Designing a minibinder against the signal recognition particle 19 kDa protein

The target is the signal recognition particle 19 kDa protein from Thermoprotei, part of the machinery that directs new proteins to membranes.

Target sequence: MNFFPKRILWLSYFDPNIPRRLGRRIPKKSLIRRPRPEEILEACKSLGIKCEINKEKRYPRLWYQESFMITAYYDGKKTELIKSLLKILQNIIRK

Starting binder, 63 residues: MIYYVLIAYYKDGEVKFWLYDDKEDVLADYYYQYLGDPNIVKLIILKVNSEEAEIYRKLIELQ

Predicted structure:
């Protein structure tokens, strides 16, 4: 079981309604809306990786105040993780 | 390769470790996850090499 290294993701990575300069890390038209927290956890489960969402703590007061923190234990590149999650989220969030 | 270790010392004497290969990630955890937790008495970040990171990885697995 490989939990490390620990990866930090923000929900804004997956928000099609913000520009890349504000945190988006997916193509704008790749999702129709920002995922819900439970949808992120479902995608992680589908990949067989452990993810946690930190909604109880202080949200950043800057641009990310609506973006909660996601911790993921993934043995691979962060960009690869984002692409894999996006692929599953596209199936969960259907038009 | 450079890694980062976050170490948290708790009031009850427990010590927890986390390992990162991305400075942005360890700083995010430091500032947004653990800083200000009333049960943590000390919180530090160490910059480590691959050999040191492997030692910490084994310690984390024992948690």
């Amino acid at each position: 079981m490989n939990f490390f290294p620990k990866r930090i993701l923000w929900l804004s990575y997956f928000d099609p309604n913000i520009p890349r300069r504000l945190g988006r890390r997916i193509p704008k038209k790749s999702l129709i809306r920002r995922p819900r927290p439970e949808e992120i956890l479902e995608a992680c489960k589908s990949l067989g990786i452990k993810c946690e969402i930190n909604k109880e703590k202080r949200y950043p007061r800057l641009w990310y105040q609506e973006s909660f923190m996601i911790t993921a234990y993934y043995d691979g590149k962060k960009t690869e993780l984002i692409k894999s999650l996006l692929k599953i989220l596209q199936n969960i969030i259907r038009k | 390769m450079i890694y980062y270790v976050l170490i948290a010392y708790y009031k009850d004497g427990e010590v927890k470790f986390w390992l990162y290969d991305d400075k942005e990630d360890v700083l995010a955890d430091y500032y947004y996850q653990y800083l200000g937790d009333p049960n943590i008495v000390k919180l530090i970040i160490l910059k480590v090499n691959s050999e040191e990171a492997e030692i910490y990885r084994k310690l984390i697995e024992l948690q």

The site centres on the target's Lys6, Arg7 and Ile8, a strand segment with Pro5, Trp10, Met69 and Lys78 nearby. The binder meets it with its second strand, first helix and the loop between them. All structures and outcomes here are computed, not measured. Each variant changes the binder and is compared with the baseline, the best design so far.

1. Q: Would changing leucine 19 to arginine, aspartate 21 to isoleucine, aspartate 29 to phenylalanine and aspartate 37 to proline be a step backward? A: Yes, predicted binding worsens, and no reliable pose emerges. Asp21 and Asp29 form salt bridges with target Arg7 and Lys6. Removing both while adding a positive charge may suit this basic site poorly.

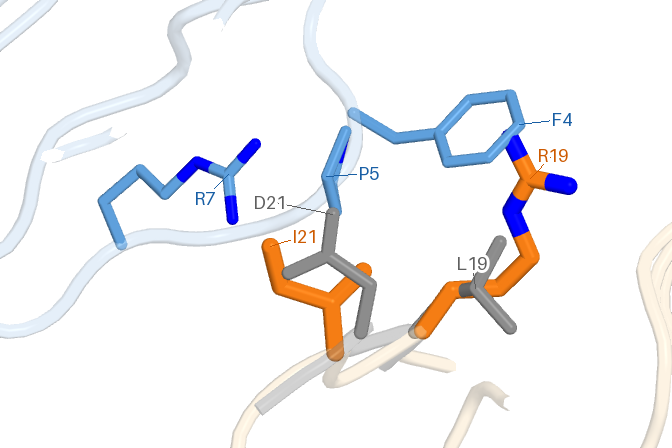
Leucine 19 to arginine and aspartate 21 to isoleucine on the baseline's pose near target Phe4, Pro5 and Arg7, with old side chains gray, new ones orange and target residues blue. Here and below, any dashes link polar atoms that lie close in one sampled model; a bond that most other predictions lack is treated as absent in the text.

2. Q: Does changing tyrosine 31 to arginine disrupt association with the target? A: No, the prediction is that it promotes association. Tyr31, in the first helix, has no steady contact, and Arg31 sits near the like charge of target Arg61, so the contacts do not explain the gain. This becomes the baseline.

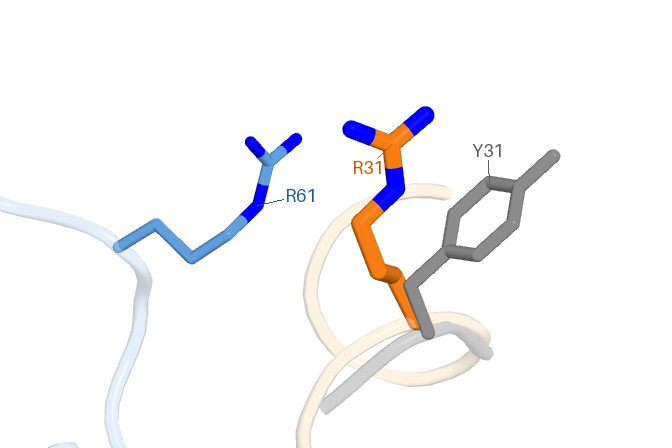
Tyrosine 31 to arginine beside target Arg61.

3. Q: What does changing tryptophan 18 to leucine, aspartate 22 to valine, aspartate 29 to methionine and glutamate 61 to threonine do to affinity? A: It sharply reduces predicted affinity, leaving the pose uncertain. Trp18 and Asp29 both contact target Lys6, while the other two only graze the target. Losing an aromatic ring and a salt bridge around that lysine is a plausible cause.

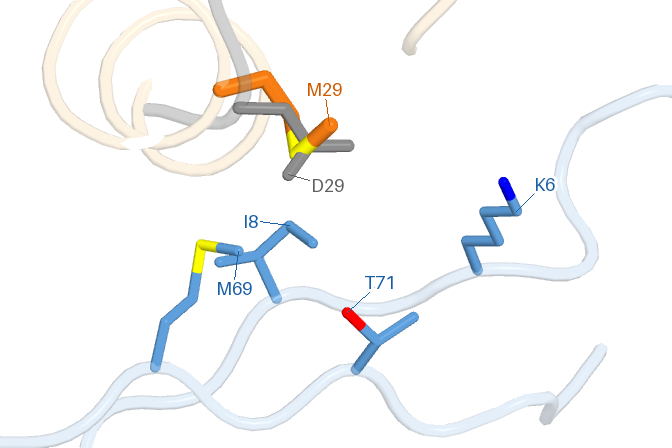
Aspartate 29 to methionine with target Lys6, Ile8, Met69 and Thr71.

4. Q: Is binding increased, decreased or unchanged by changing tyrosine 32 to glutamine and isoleucine 60 to glutamate? A: Greatly decreased in the prediction, with no dependable pose. Tyr32 rests against target Trp10, Pro60 and Met69, and Ile60, in the second helix, against target Phe3. Polar replacements probably suit these nonpolar neighbours less well.

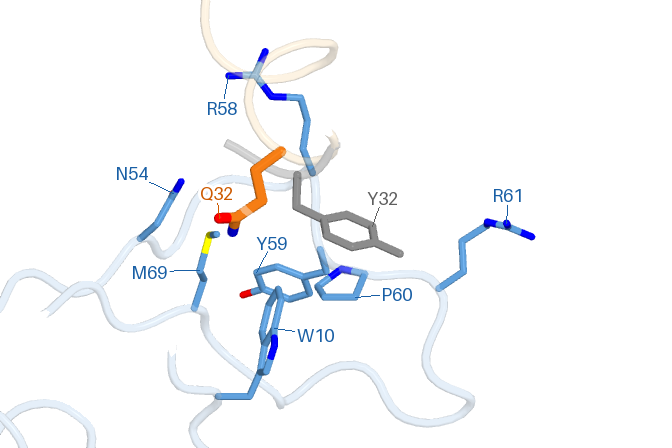
Tyrosine 32 to glutamine on the baseline's pose near target Trp10, Pro60 and Met69.

5. Q: Would changing tryptophan 18 to tyrosine, aspartate 21 to phenylalanine, aspartate 22 to glutamate and tyrosine 32 to valine be a step backward? A: No, it is a large predicted step forward. Tyr18 still lies against target Lys6. Phe21 trades a salt bridge for packing against target Pro5, Arg7 and Asp75, while Glu22, longer than aspartate, bridges to target Arg7 and Lys78. Val32 leaves target Trp10 and Pro60, keeps Met69 and meets Glu56.

Binder Arg31 also gains a salt bridge with target Glu56, while binder Glu24 loses one with target Arg25. The loop seems to combine packing and charge pairing more effectively, but no single change can be credited. All four enter the baseline.

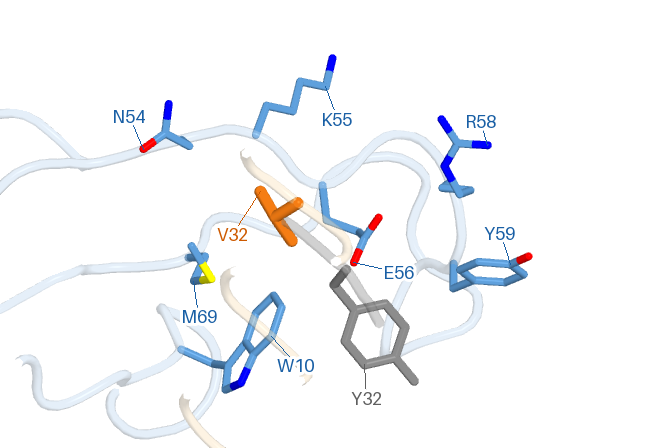
Tyrosine 32 to valine with target residues including Trp10, Glu56 and Met69.

6. Q: Does changing glutamine 33 to serine disrupt association? A: Yes, modelled association weakens. Gln33 reaches from the first helix to target Asn54 and Met69, whereas serine, probably too short, only brushes Met69. Binder Arg31 and Val32 also lose their contacts with target Glu56.

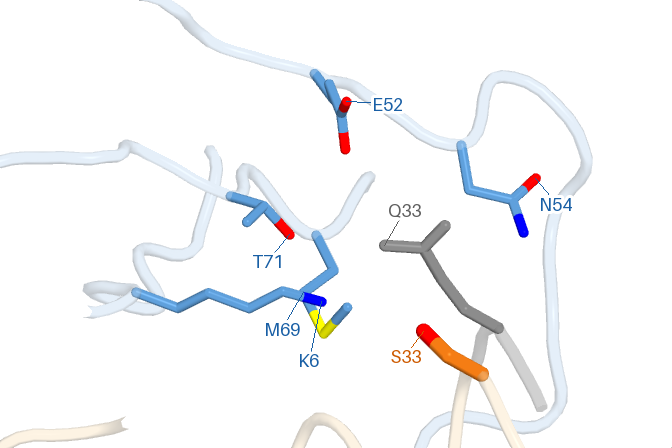
Glutamine 33 to serine near target Asn54 and Met69.

7. Q: What does changing aspartate 25 to tyrosine, glutamine 33 to tyrosine, isoleucine 60 to methionine and glutamate 61 to valine do to affinity? A: Predicted affinity falls steeply, and no convincing pose remains. Asp25 hydrogen-bonds to the backbone of target Ile8 and pairs with target Lys78, a combination tyrosine is unlikely to reproduce. The other changes alter contacts with target Asn54, Met69 and Phe3, so they may contribute.

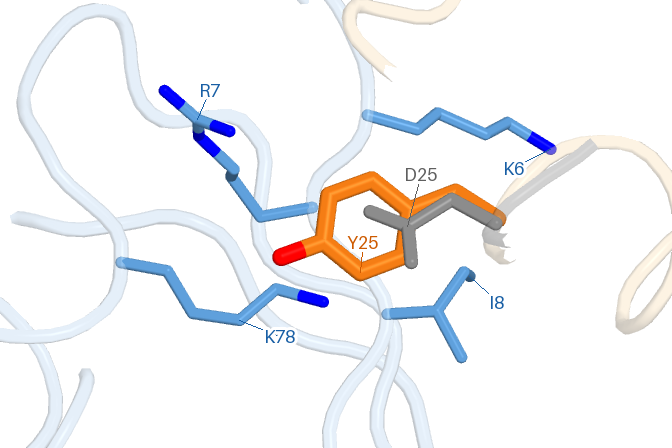
Aspartate 25 to tyrosine on the baseline's pose near target Lys6, Arg7, Ile8 and Lys78.

8. Q: Is binding increased, decreased or unchanged by changing glutamate 14 to lysine and tyrosine 30 to arginine? A: Increased, according to the prediction. Neither position 14, in the second strand, nor position 30, in the first helix, steadily touches the target before or after, so contacts offer no explanation. Both changes join the baseline.

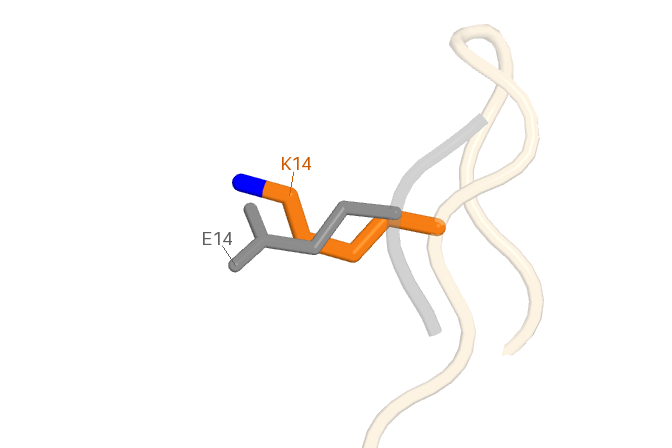
Glutamate 14 to lysine, with no target residue close enough to draw.

9. Q: Would changing valine 32 to glutamine, glutamine 33 to threonine, leucine 35 to alanine and isoleucine 60 to glutamate be a step backward? A: Yes, predicted binding worsens greatly. Gln32 reaches target Trp10, Lys57, Tyr59 and Met69, but the shorter Thr33 only skims target Asn54 and Met69. Positions 35 and 60 lose their faint contacts, and binder Arg31 loses its bridge to target Glu56. More neighbours for one residue need not mean a better interface.

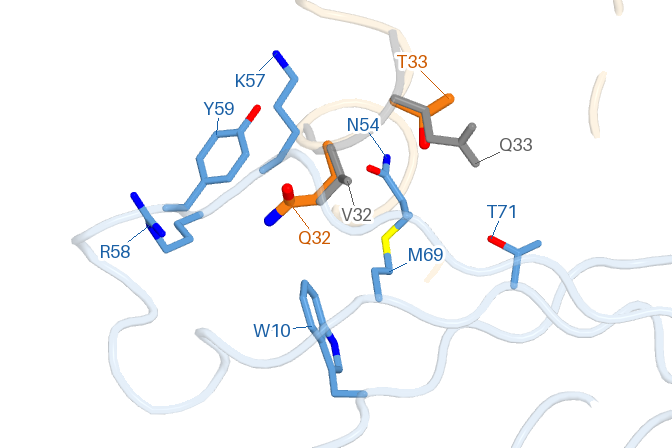
Valine 32 to glutamine and glutamine 33 to threonine near target Trp10, Asn54, Tyr59 and Met69.

10. Q: Does changing aspartate 12 to serine and glutamate 54 to arginine disrupt association? A: No, predicted association is about the same. Neither the loop position 12 nor the helical position 54 has a steady target contact, before or after. Binder Arg57 exchanges a hydrogen bond to the backbone of target Phe3 for a salt bridge with target Asp75, perhaps an even trade. The baseline stays.

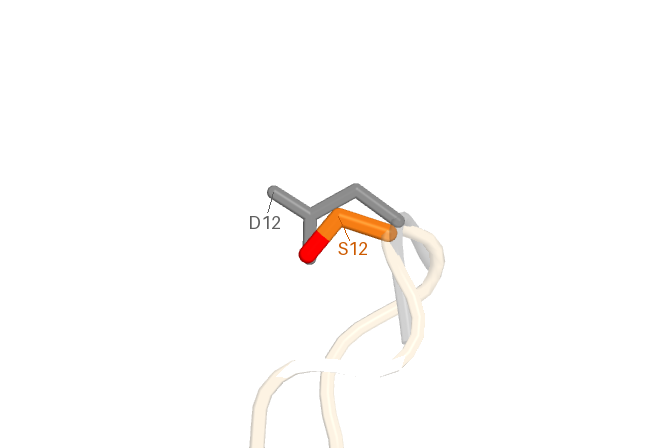
Aspartate 12 to serine, with no target residue close enough to draw.

11. Q: What does changing glutamate 22 to tryptophan, aspartate 29 to glutamate, isoleucine 60 to glutamine and glutamate 61 to glutamine do to affinity? A: It greatly lowers expected affinity, and the pose becomes unreliable. Tryptophan cannot replace Glu22's salt bridges with target Arg7 and Lys78, a likely cost. Glu29 keeps the charge that pairs with target Lys6 but lengthens its reach, and the other two changes lie by target Phe3.

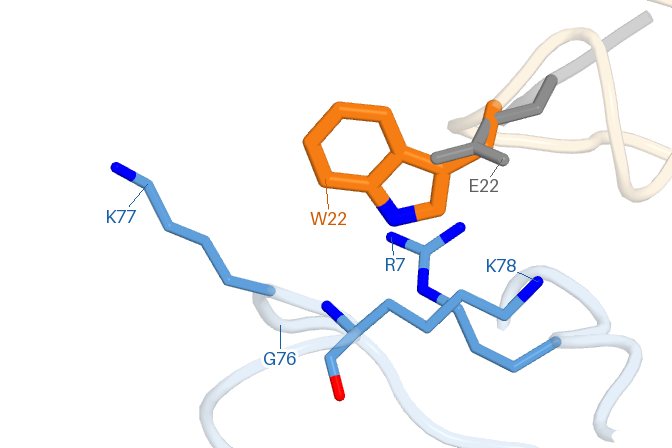
Glutamate 22 to tryptophan near target Arg7 and Lys78.

12. Q: Is binding increased, decreased or unchanged by changing tyrosine 18 to phenylalanine and glutamate 61 to methionine? A: Essentially unchanged in the prediction. Phe18 lies against target Lys6 as tyrosine does, suggesting that the hydroxyl is dispensable. Met61 preserves the contact with target Phe3. Neither change is kept.

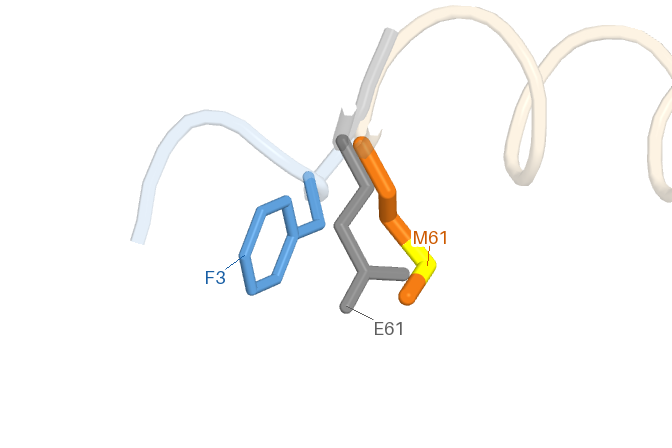
Glutamate 61 to methionine beside target Phe3.

13. Q: Would changing leucine 19 to asparagine be a step backward? A: Yes, predicted binding is far worse, with no trustworthy pose. Leu19, in the second strand, rests against target Pro5 and makes a backbone-to-backbone hydrogen bond with target Lys6. Asparagine is polar and less inclined to form strands, so it may undermine both.

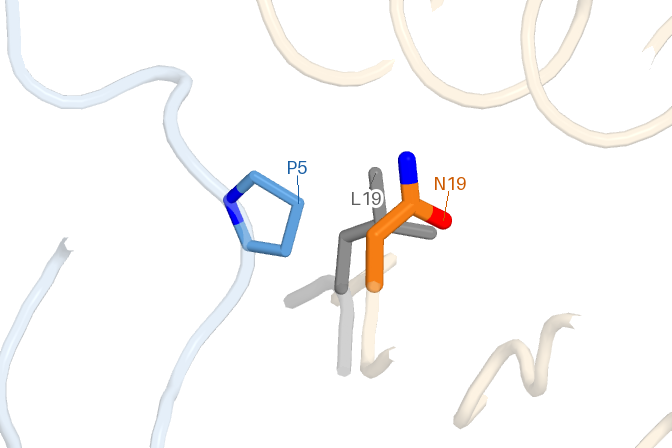
Leucine 19 to asparagine beside target Pro5.

14. Q: Does changing glutamate 61 to methionine, this time alone, disrupt association? A: No, modelled association is largely unaffected. Both side chains lie against target Phe3, so the charge appears unnecessary. Binder Arg57 loses its hydrogen bond to that residue's backbone at no evident cost. The baseline stays.

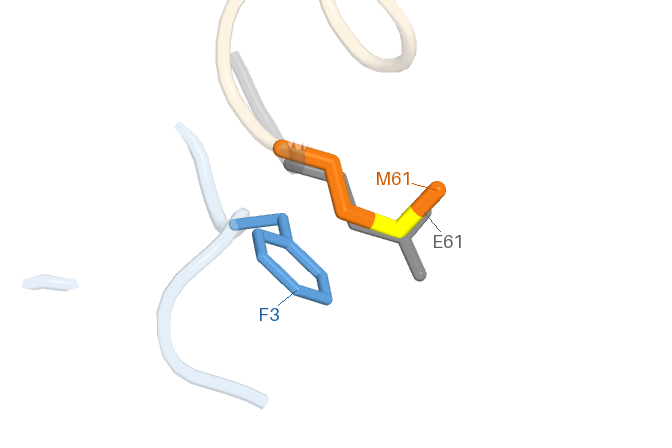
Glutamate 61 to methionine with target Phe3.

15. Q: What does changing tyrosine 20 to glutamate, aspartate 25 to tyrosine, arginine 57 to leucine and glutamate 61 to asparagine do to affinity? A: It cuts predicted affinity sharply, leaving no clear pose. The variant removes Tyr20's ring from target Lys6, Asp25's bonds to target Ile8 and Lys78, and Arg57's hydrogen bond to target Phe3. That last bond appears expendable in variants 10 and 14, making positions 20 and 25 likelier suspects.

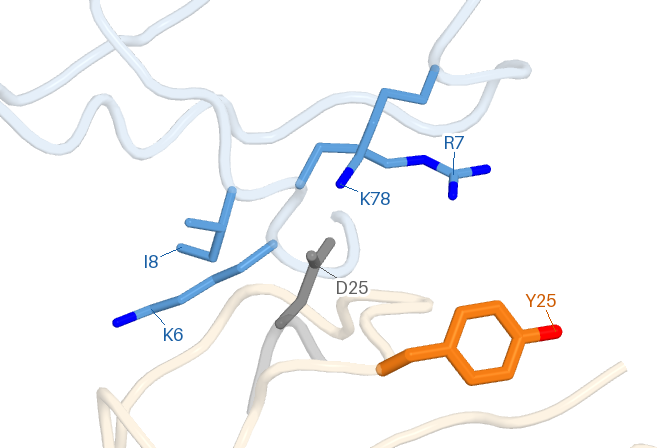
Aspartate 25 to tyrosine on the baseline's pose, with target Lys6, Arg7, Ile8 and Lys78.

16. Q: Is binding increased, decreased or unchanged by changing aspartate 25 to proline? A: Strongly decreased in the prediction, with the pose in doubt. Proline lacks the carboxylate that engages target Lys78 and the backbone of target Ile8, and it may distort the first helix. The missing carboxylate is common to both variants with tyrosine here, too.

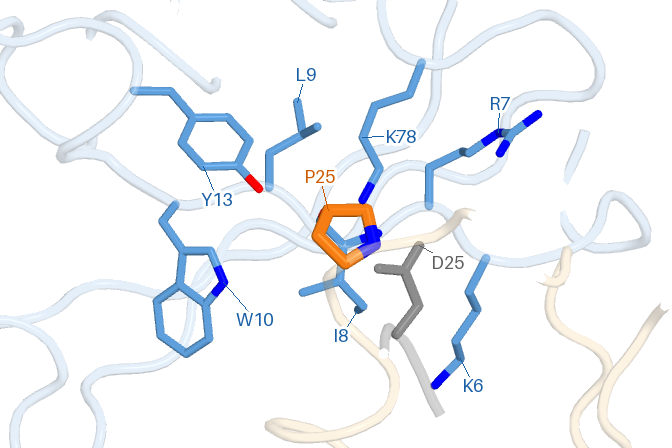
Aspartate 25 to proline on the baseline's pose near target Arg7, Ile8 and Lys78.

17. Q: Would changing tyrosine 34 to valine be a step backward? A: Yes, predicted binding worsens severely, and no firm pose is found. Tyr34, in the first helix, hydrogen-bonds to target Lys6. Valine has neither its reach nor its hydroxyl, which probably matters, though the lost ring could also affect the binder's fold.

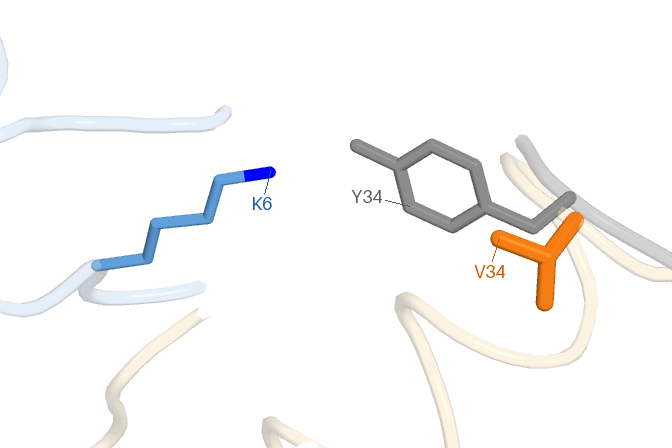
Tyrosine 34 to valine near target Lys6.

The best design is variant 8, which carries the changes from variants 2 and 5 as well. Its predicted binding is far better than the starting binder's, with a confidently modelled interface.

Final sequence: MIYYVLIAYYKDGKVKFYLYFEKEDVLADRRVQYLGDPNIVKLIILKVNSEEAEIYRKLIELQ

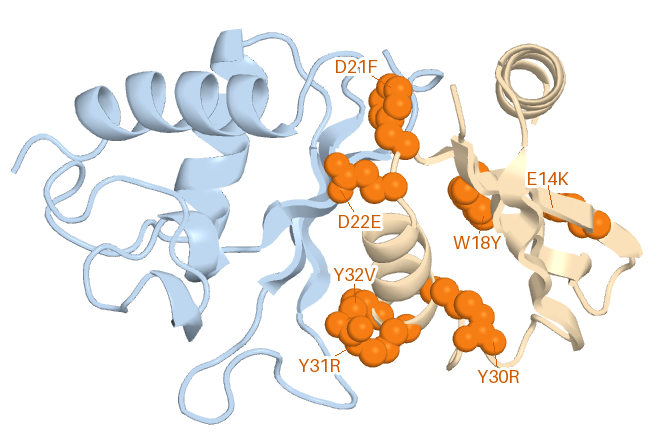
The final complex, with the target pale blue, the binder pale orange and side chains that differ from the start as orange spheres.

The predictions favor a binder that surrounds target Lys6, using aromatic rings at binder positions 18 and 20, a salt bridge from Asp29 and a hydrogen bond from Tyr34. Binder Leu19 pairs with that lysine's backbone and, with Phe21, offers a nonpolar surface to target Pro5. Acidic side chains at binder positions 22 and 25 complement target Arg7 and Lys78, with Asp25 also holding the backbone of target Ile8. Further along the helix, binder Arg31 pairs with target Glu56, and Val32 and the long Gln33 cover target Met69.

The clearest things to avoid, each predicted from a single change, are asparagine at binder position 19, proline at 25, serine at 33 and valine at 34. Replacing the acids at 22 and 29, or making 60 polar, also looks unfavorable, though only in combination with other changes. Position 61 accepts glutamate or methionine, and the favored Lys14 and Arg30 have no direct contact to account for their benefit.